# Side-chain replacements in a minibinder against a bacteriocin immunity protein

## The starting design

The starting design was a 65-residue minibinder that laid two helices against a mostly helical face of its target, a bacteriocin immunity protein from Companilactobacillus.

Target sequence: MKMTDNTEAKKVLSELYTDINSDKEVDKDDYSKNLVLRTYNLLDKNYSFSYLFGRLKDDTQIARTLGVIKNGKDYEEKITYFAKGANYAIY

Starting binder sequence: SEEEEEAPATEQDREIIAWLQEAYNELRNGESVDPIYFSMLQDVAKKQKNRRVKRLLAKVERLAA

Predicted complex (target, then binder):
Amino acid sequence: MKMTDNTEAKKVLSELYTDINSDKEVDKDDYSKNLVLRTYNLLDKNYSFSYLFGRLKDDTQIARTLGVIKNGKDYEEKITYFAKGANYAIY
Amino acid sequence: SEEEEEAPATEQDREIIAWLQEAYNELRNGESVDPIYFSMLQDVAKKQKNRRVKRLLAKVERLAA
């Protein structure tokens, strides 16, 4: 059962949402914000990190958004790390 | 006068409605909703033109107040 491991992933996703929403070049990108929020919601729904973050990693619009925002490389590294199945879920 | 085409809720609208319903149920049950999540949900929902989204958001906000 996943208990506290989703907290770190939630922090990453909420920070990403905030940075997209506050960036003047991409603040109108409702698709990326909705996908981040969707992923945030799914963290509590018994999906693996490799699935959830793999989808984010492979999303073309997310990749473009990460290339624009200030902390994009940091988010890309974290998303890639989670997408490789580096989860600590206690199943 | 306006065409009353049954333009369905977009897939985006349907997802937002589901998220709002989930938040509503959590609040009704006395459970806490992550305030960061709730703020993001409010922001996304306010941008939608769908009237069902707007009504449900208002209900959720009233319950959260």
């Amino acid at each position: 059962m996943k208990m506290t491991d989703n907290t770190e992933a939630k922090k990453v996703l909420s920070e990403l949402y905030t940075d997209i929403n506050s960036d003047k070049e991409v603040d109108k990108d409702d698709y990326s914000k909705n996908l981040v929020l969707r992923t945030y919601n799914l963290l509590d729904k018994n999906y693996s990190f490799s699935y959830l973050f793999g989808r984010l990693k492979d999303d073309t619009q997310i990749a473009r958004t990460l290339g624009v925002i200030k902390n994009g490389k940091d988010y890309e590294e974290k998303i890639t790390y989670f997408a490789k199945g580096a989860n600590y879920a206690i199943y | 006068s306006e065409e009353e085409e049954e333009a369905p809720a977009t897939e985006q609208d349907r997802e937002i409605i589901a998220w709002l319903q989930e938040a509503y149920n959590e609040l009704r049950n006395g459970e806490s909703v992550d305030p960061i999540y709730f703020s993001m949900l409010q922001d996304v929902a306010k941008k939608q033109k769908n009237r069902r989204v707007k009504r449900l958001l208002a209900k959720v906000e009233r319950l959260a107040a």

None of these binders was made or tested, and all structures and binding effects are predictions.

On the binder's first helix, Trp19 rested against target Leu37 and Arg38. Nearby, Glu15 and Glu22 formed salt bridges with target Arg38 and Lys45, respectively, and Gln12 hydrogen-bonded to target Asn34. From the connecting loop, Asp34 hydrogen-bonded to target Tyr40.

On the second helix, Tyr37, Met40, Leu41 and Val44 gathered around target Leu37, with Met40 also reaching target Ser14, Tyr17 and Tyr40. Binder Asp43 hydrogen-bonded to target Tyr17, and binder Lys47 paired with target Asp30.

Each trial made replacements in the best binder so far, called the parent. Because replacements came in groups, explanations involving any single one are inferences.

## Trial 1: Glu15Asp + Val44Asn

With Glu15Asp + Val44Asn, the binder was predicted to hold the target more tightly. The shorter Asp15 kept the salt bridge to target Arg38. Asn44 still touched target Leu37, as valine had, but added hydrogen bonds to target Tyr17 and Asn34, suggesting that an amide suited this partly polar spot. The variant became the parent.

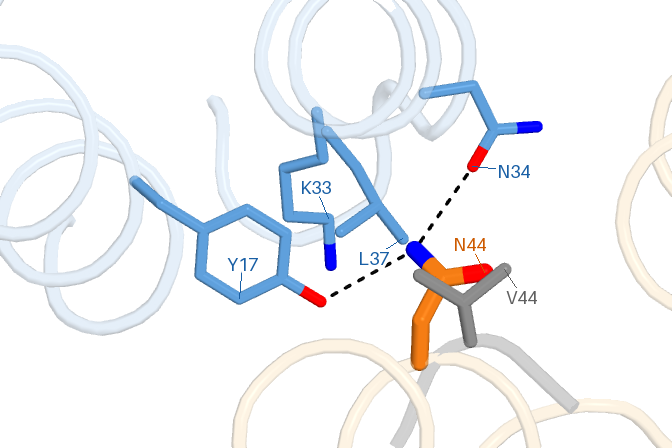
Val44Asn, with the old side chain gray, the new one orange, and target Tyr17, Lys33, Asn34 and Leu37 blue. Throughout, dashed lines are the polar contacts of just the one model drawn; the text goes by what most predictions agree on, which may be fewer bonds.

## Trial 2: Glu3Ala + Trp19Asp + Gln48Tyr

For the Glu3Ala + Trp19Asp + Gln48Tyr variant, the modelled interface bound better. Asp19 traded tryptophan's packing for a salt bridge with target Arg38. Gln48 had only grazed target Asp30, whereas the longer Tyr48 hydrogen-bonded to target Asn34. Position 3 made no lasting contact either way. Elsewhere, binder Glu26 paired with target Lys45, and hydrogen bonding to target Tyr17 diminished. All three replacements were carried forward.

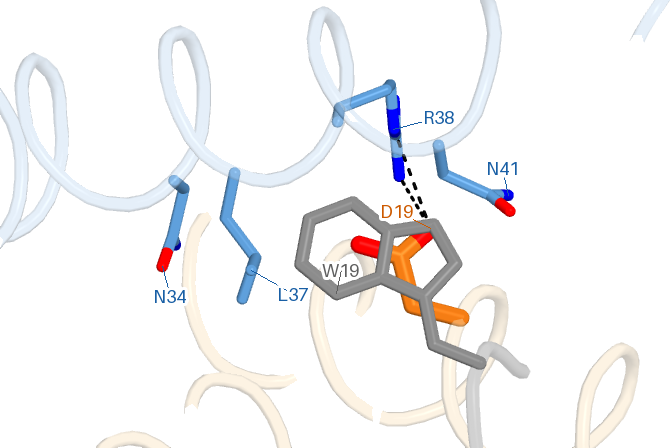
Trp19Asp beside target Asn34, Leu37, Arg38 and Asn41.

## Trial 3: Glu22Met + Leu41Tyr + Tyr48Gln

The affinity of the Glu22Met + Leu41Tyr + Tyr48Gln variant was estimated to be far below the parent's. It could not be placed reliably, so only the old contacts offered clues. Methionine removed the charge facing target Lys45, glutamine replaced the tyrosine bonded to target Asn34, and Tyr41 may have crowded target Leu37. The parent was kept.

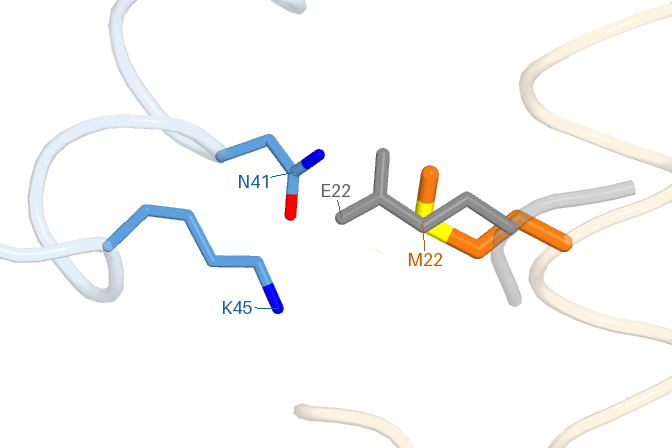
Glu22Met near target Asn41 and Lys45.

## Trial 4: Met40Ser + Asn44Ser

With Met40Ser + Asn44Ser, the binder was expected to bind much less tightly, and the parent stood. No dependable pose emerged. Met40 had spanned target Ser14, Tyr17, Leu37 and Tyr40, while binder Asn44 had bonded to target Asn34. Serine was probably too short for one or both jobs.

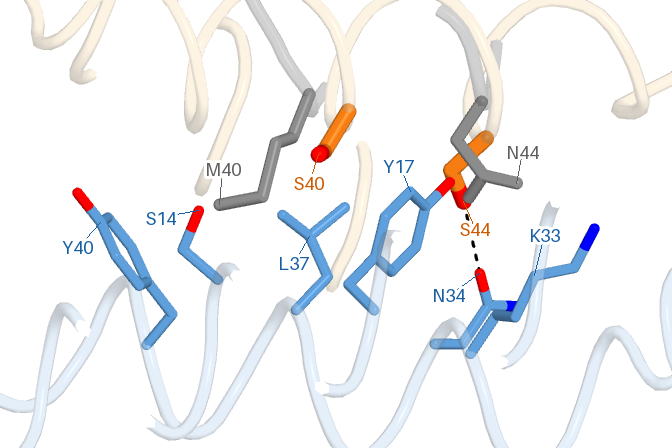
Met40Ser + Asn44Ser facing target Ser14, Tyr17, Asn34, Leu37 and Tyr40.

## Trial 5: Asn44Thr + Tyr48Lys

For Asn44Thr + Tyr48Lys, the computed interface bound worse. Thr44 hydrogen-bonded to target Tyr17 and touched target Leu37, and Lys48 formed a salt bridge with target Asp30. Both positions, however, gave up hydrogen bonds to target Asn34, and a new one from binder Gln12 apparently did not compensate. Neither replacement was retained.

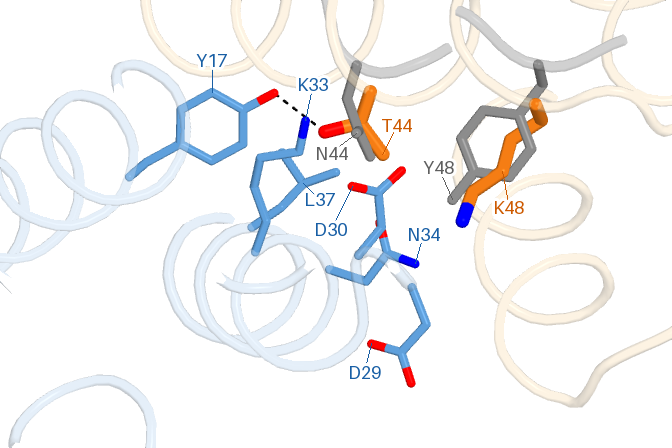
Asn44Thr + Tyr48Lys with target Tyr17, Asp30, Asn34 and Leu37.

## Trial 6: Ile36Lys + Asn44Ile

The estimated affinity of Ile36Lys + Asn44Ile was lower than that of the parent, which was kept. Ile36 had leaned on target Tyr40, but lysine only brushed it. Ile44 packed against target Tyr17, Lys33 and Leu37, yet its hydrocarbon side chain could not keep the hydrogen bond to target Asn34.

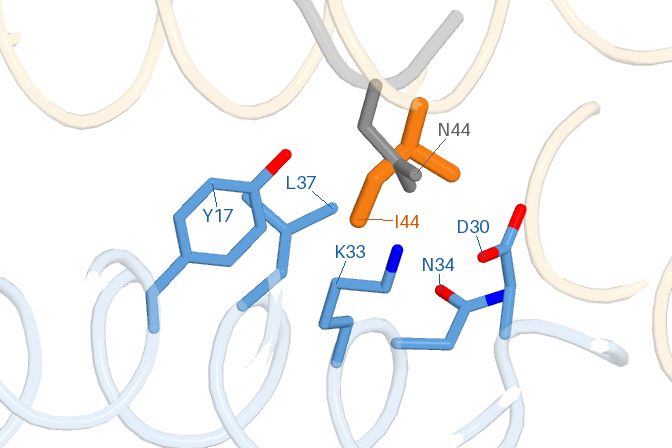
Asn44Ile among target Tyr17, Lys33, Asn34 and Leu37.

## Trial 7: Glu22Asp + Tyr48Ser

With Glu22Asp + Tyr48Ser, predicted binding was much weaker. Asp22 preserved the salt bridge to target Lys45 and added a hydrogen bond to target Asn41. The likelier cost lay with the small Ser48, which fell short of target Asn34. Binder Asn44 also lost its packing against target Tyr17. The pair was dropped.

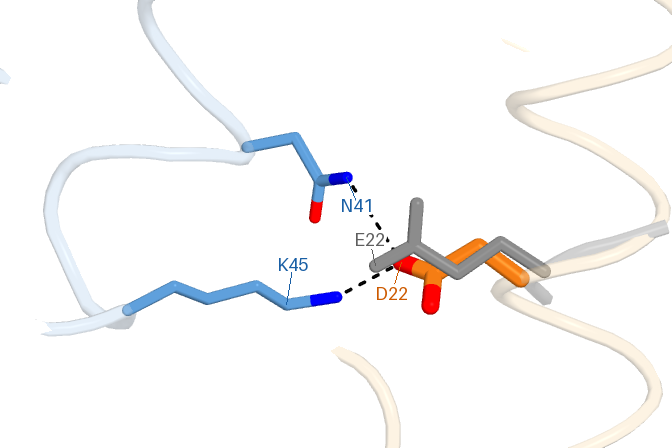
Glu22Asp beside target Asn41 and Lys45.

## Trial 8: Tyr37Phe + Asp43Ala

The Tyr37Phe + Asp43Ala interface was computed to bind far worse, leaving the parent in place. Its pose was uncertain. Alanine could not reproduce the hydrogen bonds from Asp43 to target Tyr17 and Asn21. Phenylalanine kept the ring that had lain against target Leu37, Tyr40 and Asn41 but lacked the hydroxyl. Either polar group may have mattered.

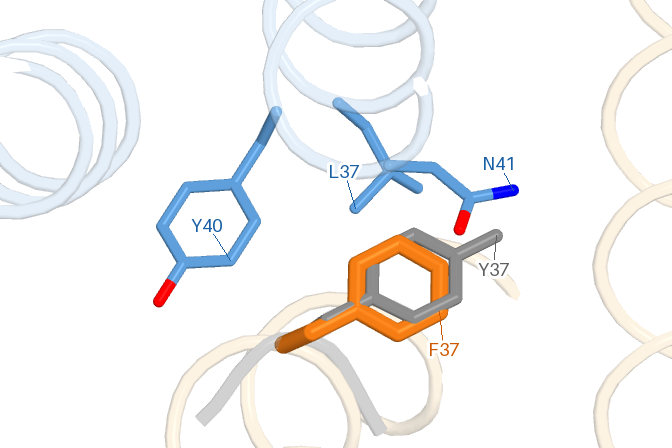
Tyr37Phe with target Leu37, Tyr40 and Asn41.

## Trial 9: Asp34Val + Lys47His

The affinity of Asp34Val + Lys47His was estimated to be much lower than the parent's. No trustworthy pose was found. The replacements removed like charges near target Asp44 and Lys33, but valine also forfeited a salt bridge to target Lys10 and a hydrogen bond to target Tyr40. Those attractions may have outweighed the repulsions. The parent remained.

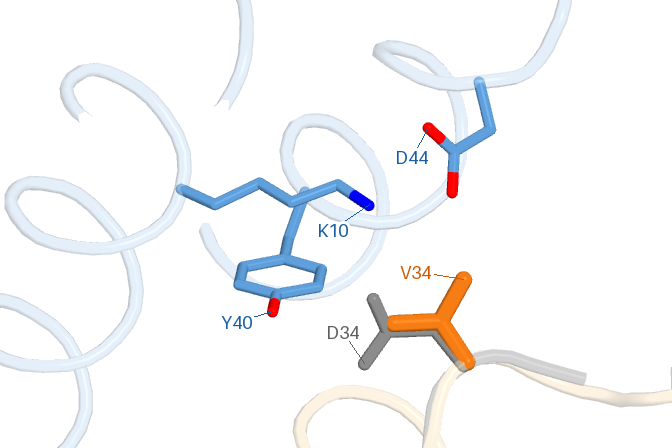
Asp34Val laid onto the parent's pose, near target Lys10, Tyr40 and Asp44.

## Trial 10: Asp19Gly + Ile36Lys

With Asp19Gly + Ile36Lys, the binder was modelled as binding far less tightly. Lys36 did pack against target Ser14 and Tyr40 this time, but target Arg38 lost its salt bridges to both binder positions 19 and 15. Glycine offered no side chain in return and may also have loosened the helix. Both replacements were discarded.

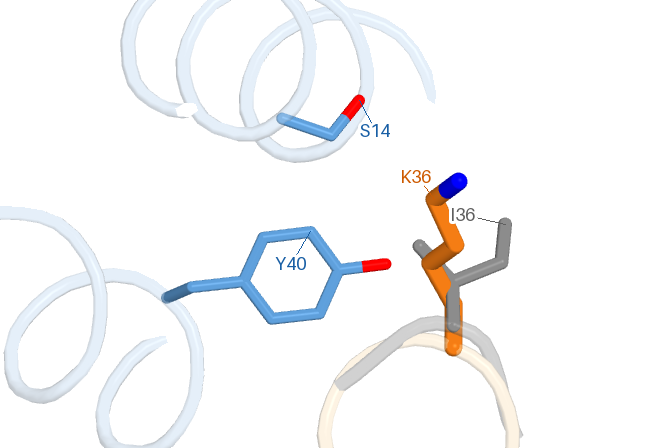
Ile36Lys next to target Ser14 and Tyr40.

## Trial 11: Gln12Asn + Ile36Thr

For Gln12Asn + Ile36Thr, the interface was predicted to bind worse, so the parent stayed. Asn12 kept contact with target Asp30 and added target Tyr31, while Thr36 still met target Tyr40. Threonine offers less nonpolar surface than isoleucine, but the contacts did not clearly explain the decline.

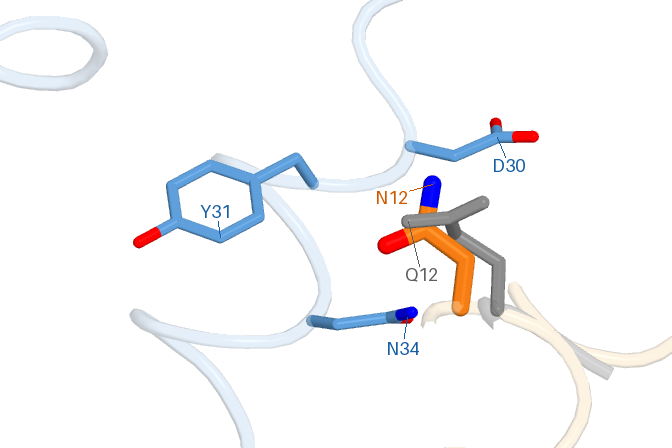
Gln12Asn near target Asp30, Tyr31 and Asn34.

## Trial 12: Asp15Leu + Glu22Trp

The estimated affinity of Asp15Leu + Glu22Trp fell far below the parent's. Leu15 lay against target Tyr31 and Asn34, and binder Trp22 against target Asn41 and Lys45. The acids' salt bridges to target Arg38 and Lys45 vanished, as did that of binder Glu26. Packing seemed a poor substitute for charge pairing here, and the variant was set aside.

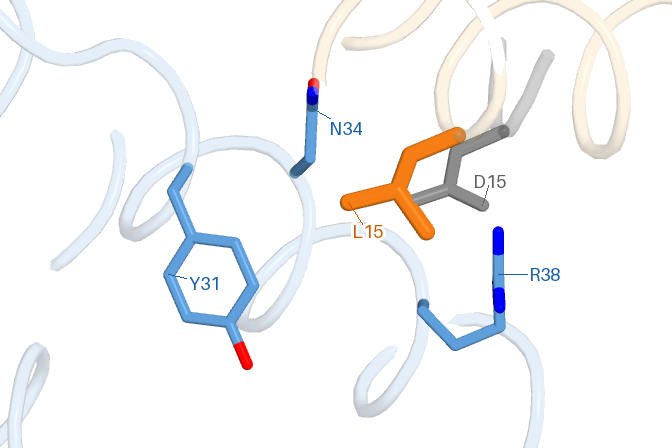
Asp15Leu with target Tyr31, Asn34 and Arg38.

## Trial 13: Asp19Phe + Lys46Arg

With Asp19Phe + Lys46Arg, the binder was expected to bind more tightly. Phe19 gave up a salt bridge but covered target Asn34, Leu37 and Arg38. Binder Asp15 lost some contact with that arginine yet kept its salt bridge, so a second acid was perhaps dispensable. Position 46 had no lasting target contact, though an indirect contribution remained possible. Both replacements entered the parent.

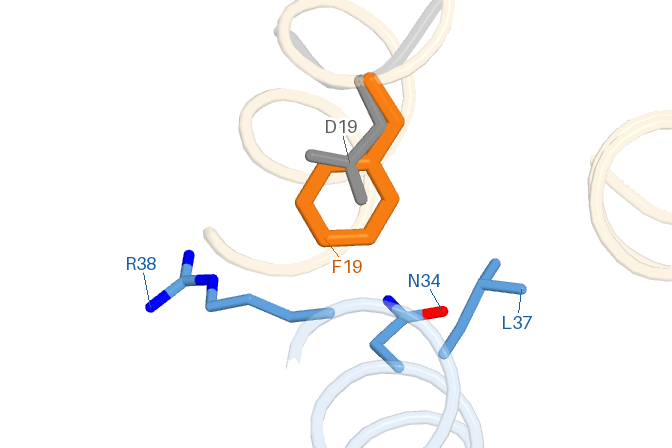
Asp19Phe facing target Asn34, Leu37 and Arg38.

## Trial 14: Ala3Glu + Asp13Glu + Asn44Ile

For Ala3Glu + Asp13Glu + Asn44Ile, the modelled interface bound worse. Positions 3 and 13 stayed out of steady contact. Ile44 packed against target Tyr17, Asp30 and Lys33, and binder Lys47 and Tyr48 gained polar contacts with target Asp30. As in trial 5, however, binder positions 44 and 48 both lost their hydrogen bonds to target Asn34, a plausible cause. The parent was unchanged.

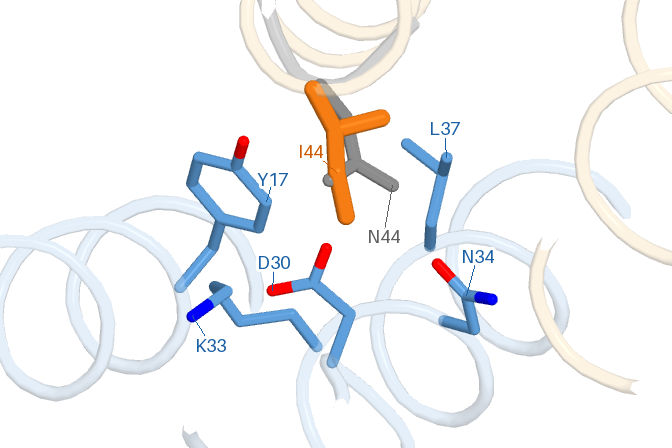
Asn44Ile beside target Tyr17, Asp30, Lys33 and Asn34.

## Trial 15: Ile16Met + Tyr37Ser + Met40Lys

The affinity of Ile16Met + Tyr37Ser + Met40Lys was estimated to be far lower, and the parent was retained. The variant had no reliable pose. Serine removed a ring from target Leu37 and Tyr40, and lysine would have brought a charge onto the same largely nonpolar patch. The effect of replacing Ile16, which had touched target Asn34, was unclear.

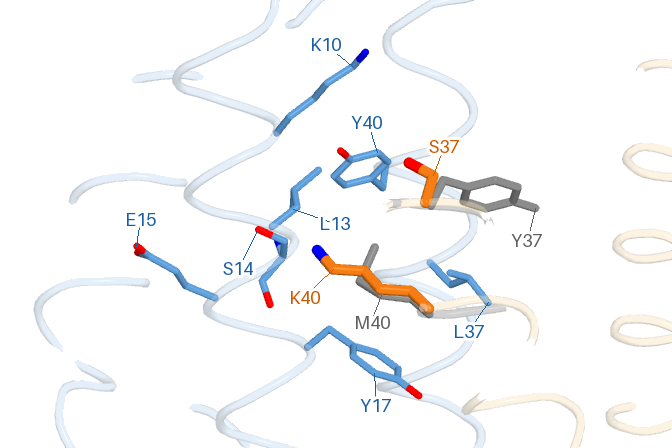
Tyr37Ser + Met40Lys laid onto the parent's pose, near target Ser14, Tyr17, Leu37 and Tyr40.

## Trial 16: Ile16Val + Phe19Met

With Ile16Val + Phe19Met, computed binding was tighter. The smaller Val16 drew back to a glancing contact with target Asn34, while Met19 covered target Asn34, Leu37 and Arg38 as phenylalanine had. A flexible chain may have fitted more comfortably than a ring, but the contacts alone did not explain the gain. This variant became the parent.

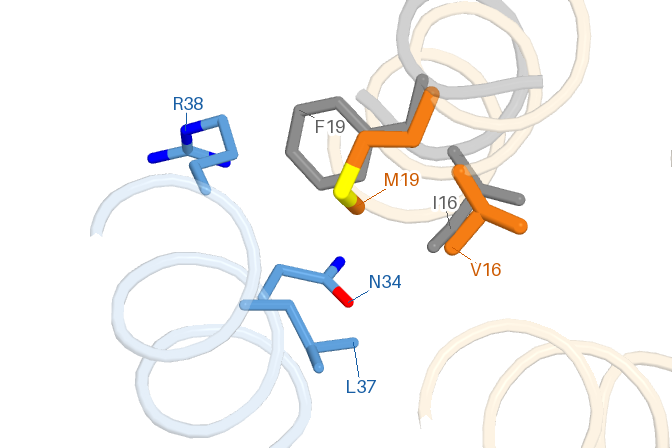
Ile16Val + Phe19Met with target Asn34, Leu37 and Arg38.

## Trial 17: Tyr37Leu + Asp43Phe

The Tyr37Leu + Asp43Phe interface was predicted to bind much worse. The new leucine touched target Tyr40 and Asn41 but no longer reached target Leu37. Phe43 lay against target Tyr17 and Asn21 without aspartate's hydrogen bonds. Shorter reach, lost polar pairing or both could account for the result. Neither replacement was kept.

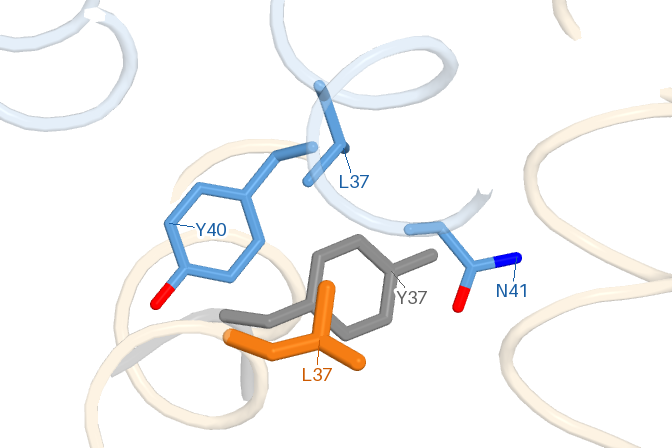
Tyr37Leu near target Leu37, Tyr40 and Asn41.

## Trial 18: Gln12Ser + Tyr48Ile

The estimated affinity of Gln12Ser + Tyr48Ile was much lower than the parent's. Ser12 still touched target Asp30 and gained a hydrogen bond to target Asn34. Ile48 lost tyrosine's contacts with both, again suggesting that this position needed reach and a polar tip. The parent stood.

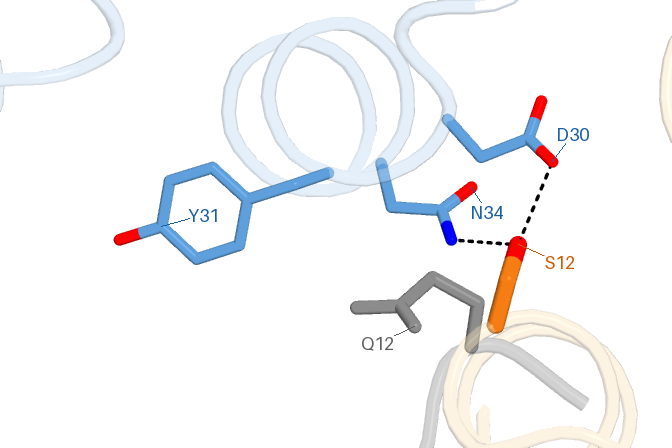
Gln12Ser beside target Asp30, Tyr31 and Asn34.

## Trial 19: Tyr37Met + Asn44Leu

With Tyr37Met + Asn44Leu, the binder was predicted to bind far less tightly. Met37 kept tyrosine's packing partners, though without an aromatic ring. Leu44 packed against target Asp30, Lys33, Asn34 and Leu37 but lacked the amide's hydrogen bond. Binder Asp15 and Met19 also lost their packing against target Asn34, hinting at a shifted fit. The pair was not adopted.

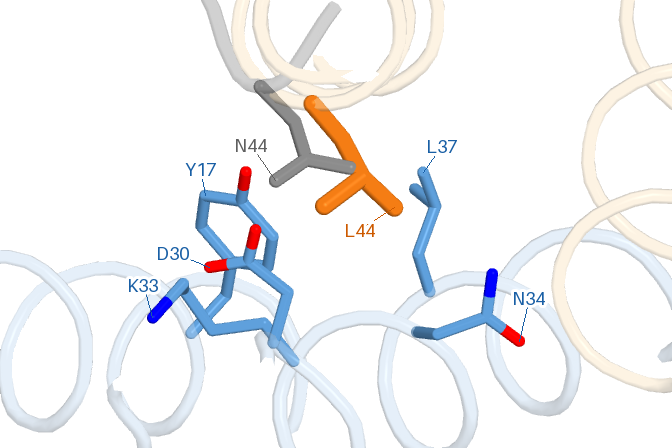
Asn44Leu among target Tyr17, Asp30, Lys33, Asn34 and Leu37.

## The final design

The best design came from trial 16, and its predicted binding was far better than the start's, with a confidently modelled interface. Its net changes were Glu3Ala + Glu15Asp + Ile16Val + Trp19Met + Val44Asn + Lys46Arg + Gln48Tyr.

Final binder sequence: SEAEEEAPATEQDRDVIAMLQEAYNELRNGESVDPIYFSMLQDNARKYKNRRVKRLLAKVERLAA

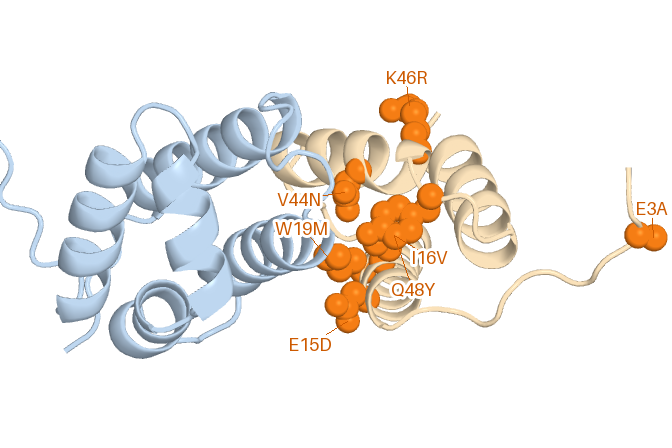
The final complex, with the target pale blue, the binder pale orange and side chains that differ from the start as orange spheres.

## What this target wants from a binder

The predictions favored a nonpolar center surrounded by specific polar partners, although no replacement was assessed alone. At the center, binder Ile36, Tyr37 and Met40 together covered target Tyr17, Leu37 and Tyr40. Binder position 19 accepted several chemistries, with methionine against target Leu37 and Arg38 in the best design.

Around that center, the predictions favored binder Asn44 and Tyr48, both hydrogen-bonded to target Asn34. Every variant that replaced either fared worse. They also favored acids on the binder: Asp15 for target Arg38, Glu22 and Glu26 for target Lys45, Asp34 for target Lys10 and Tyr40, and Asp43 for target Tyr17 and Asn21.

The changes to avoid, by these predictions, were nonpolar side chains at binder positions 15, 22, 34, 43 and 44, small polar or charged ones at 36, 37 and 40, and glycine at 19. Even variants with phenylalanine, leucine or methionine in place of Tyr37 fared poorly. Added packing seldom made up for leaving one of the target's polar groups without its partner.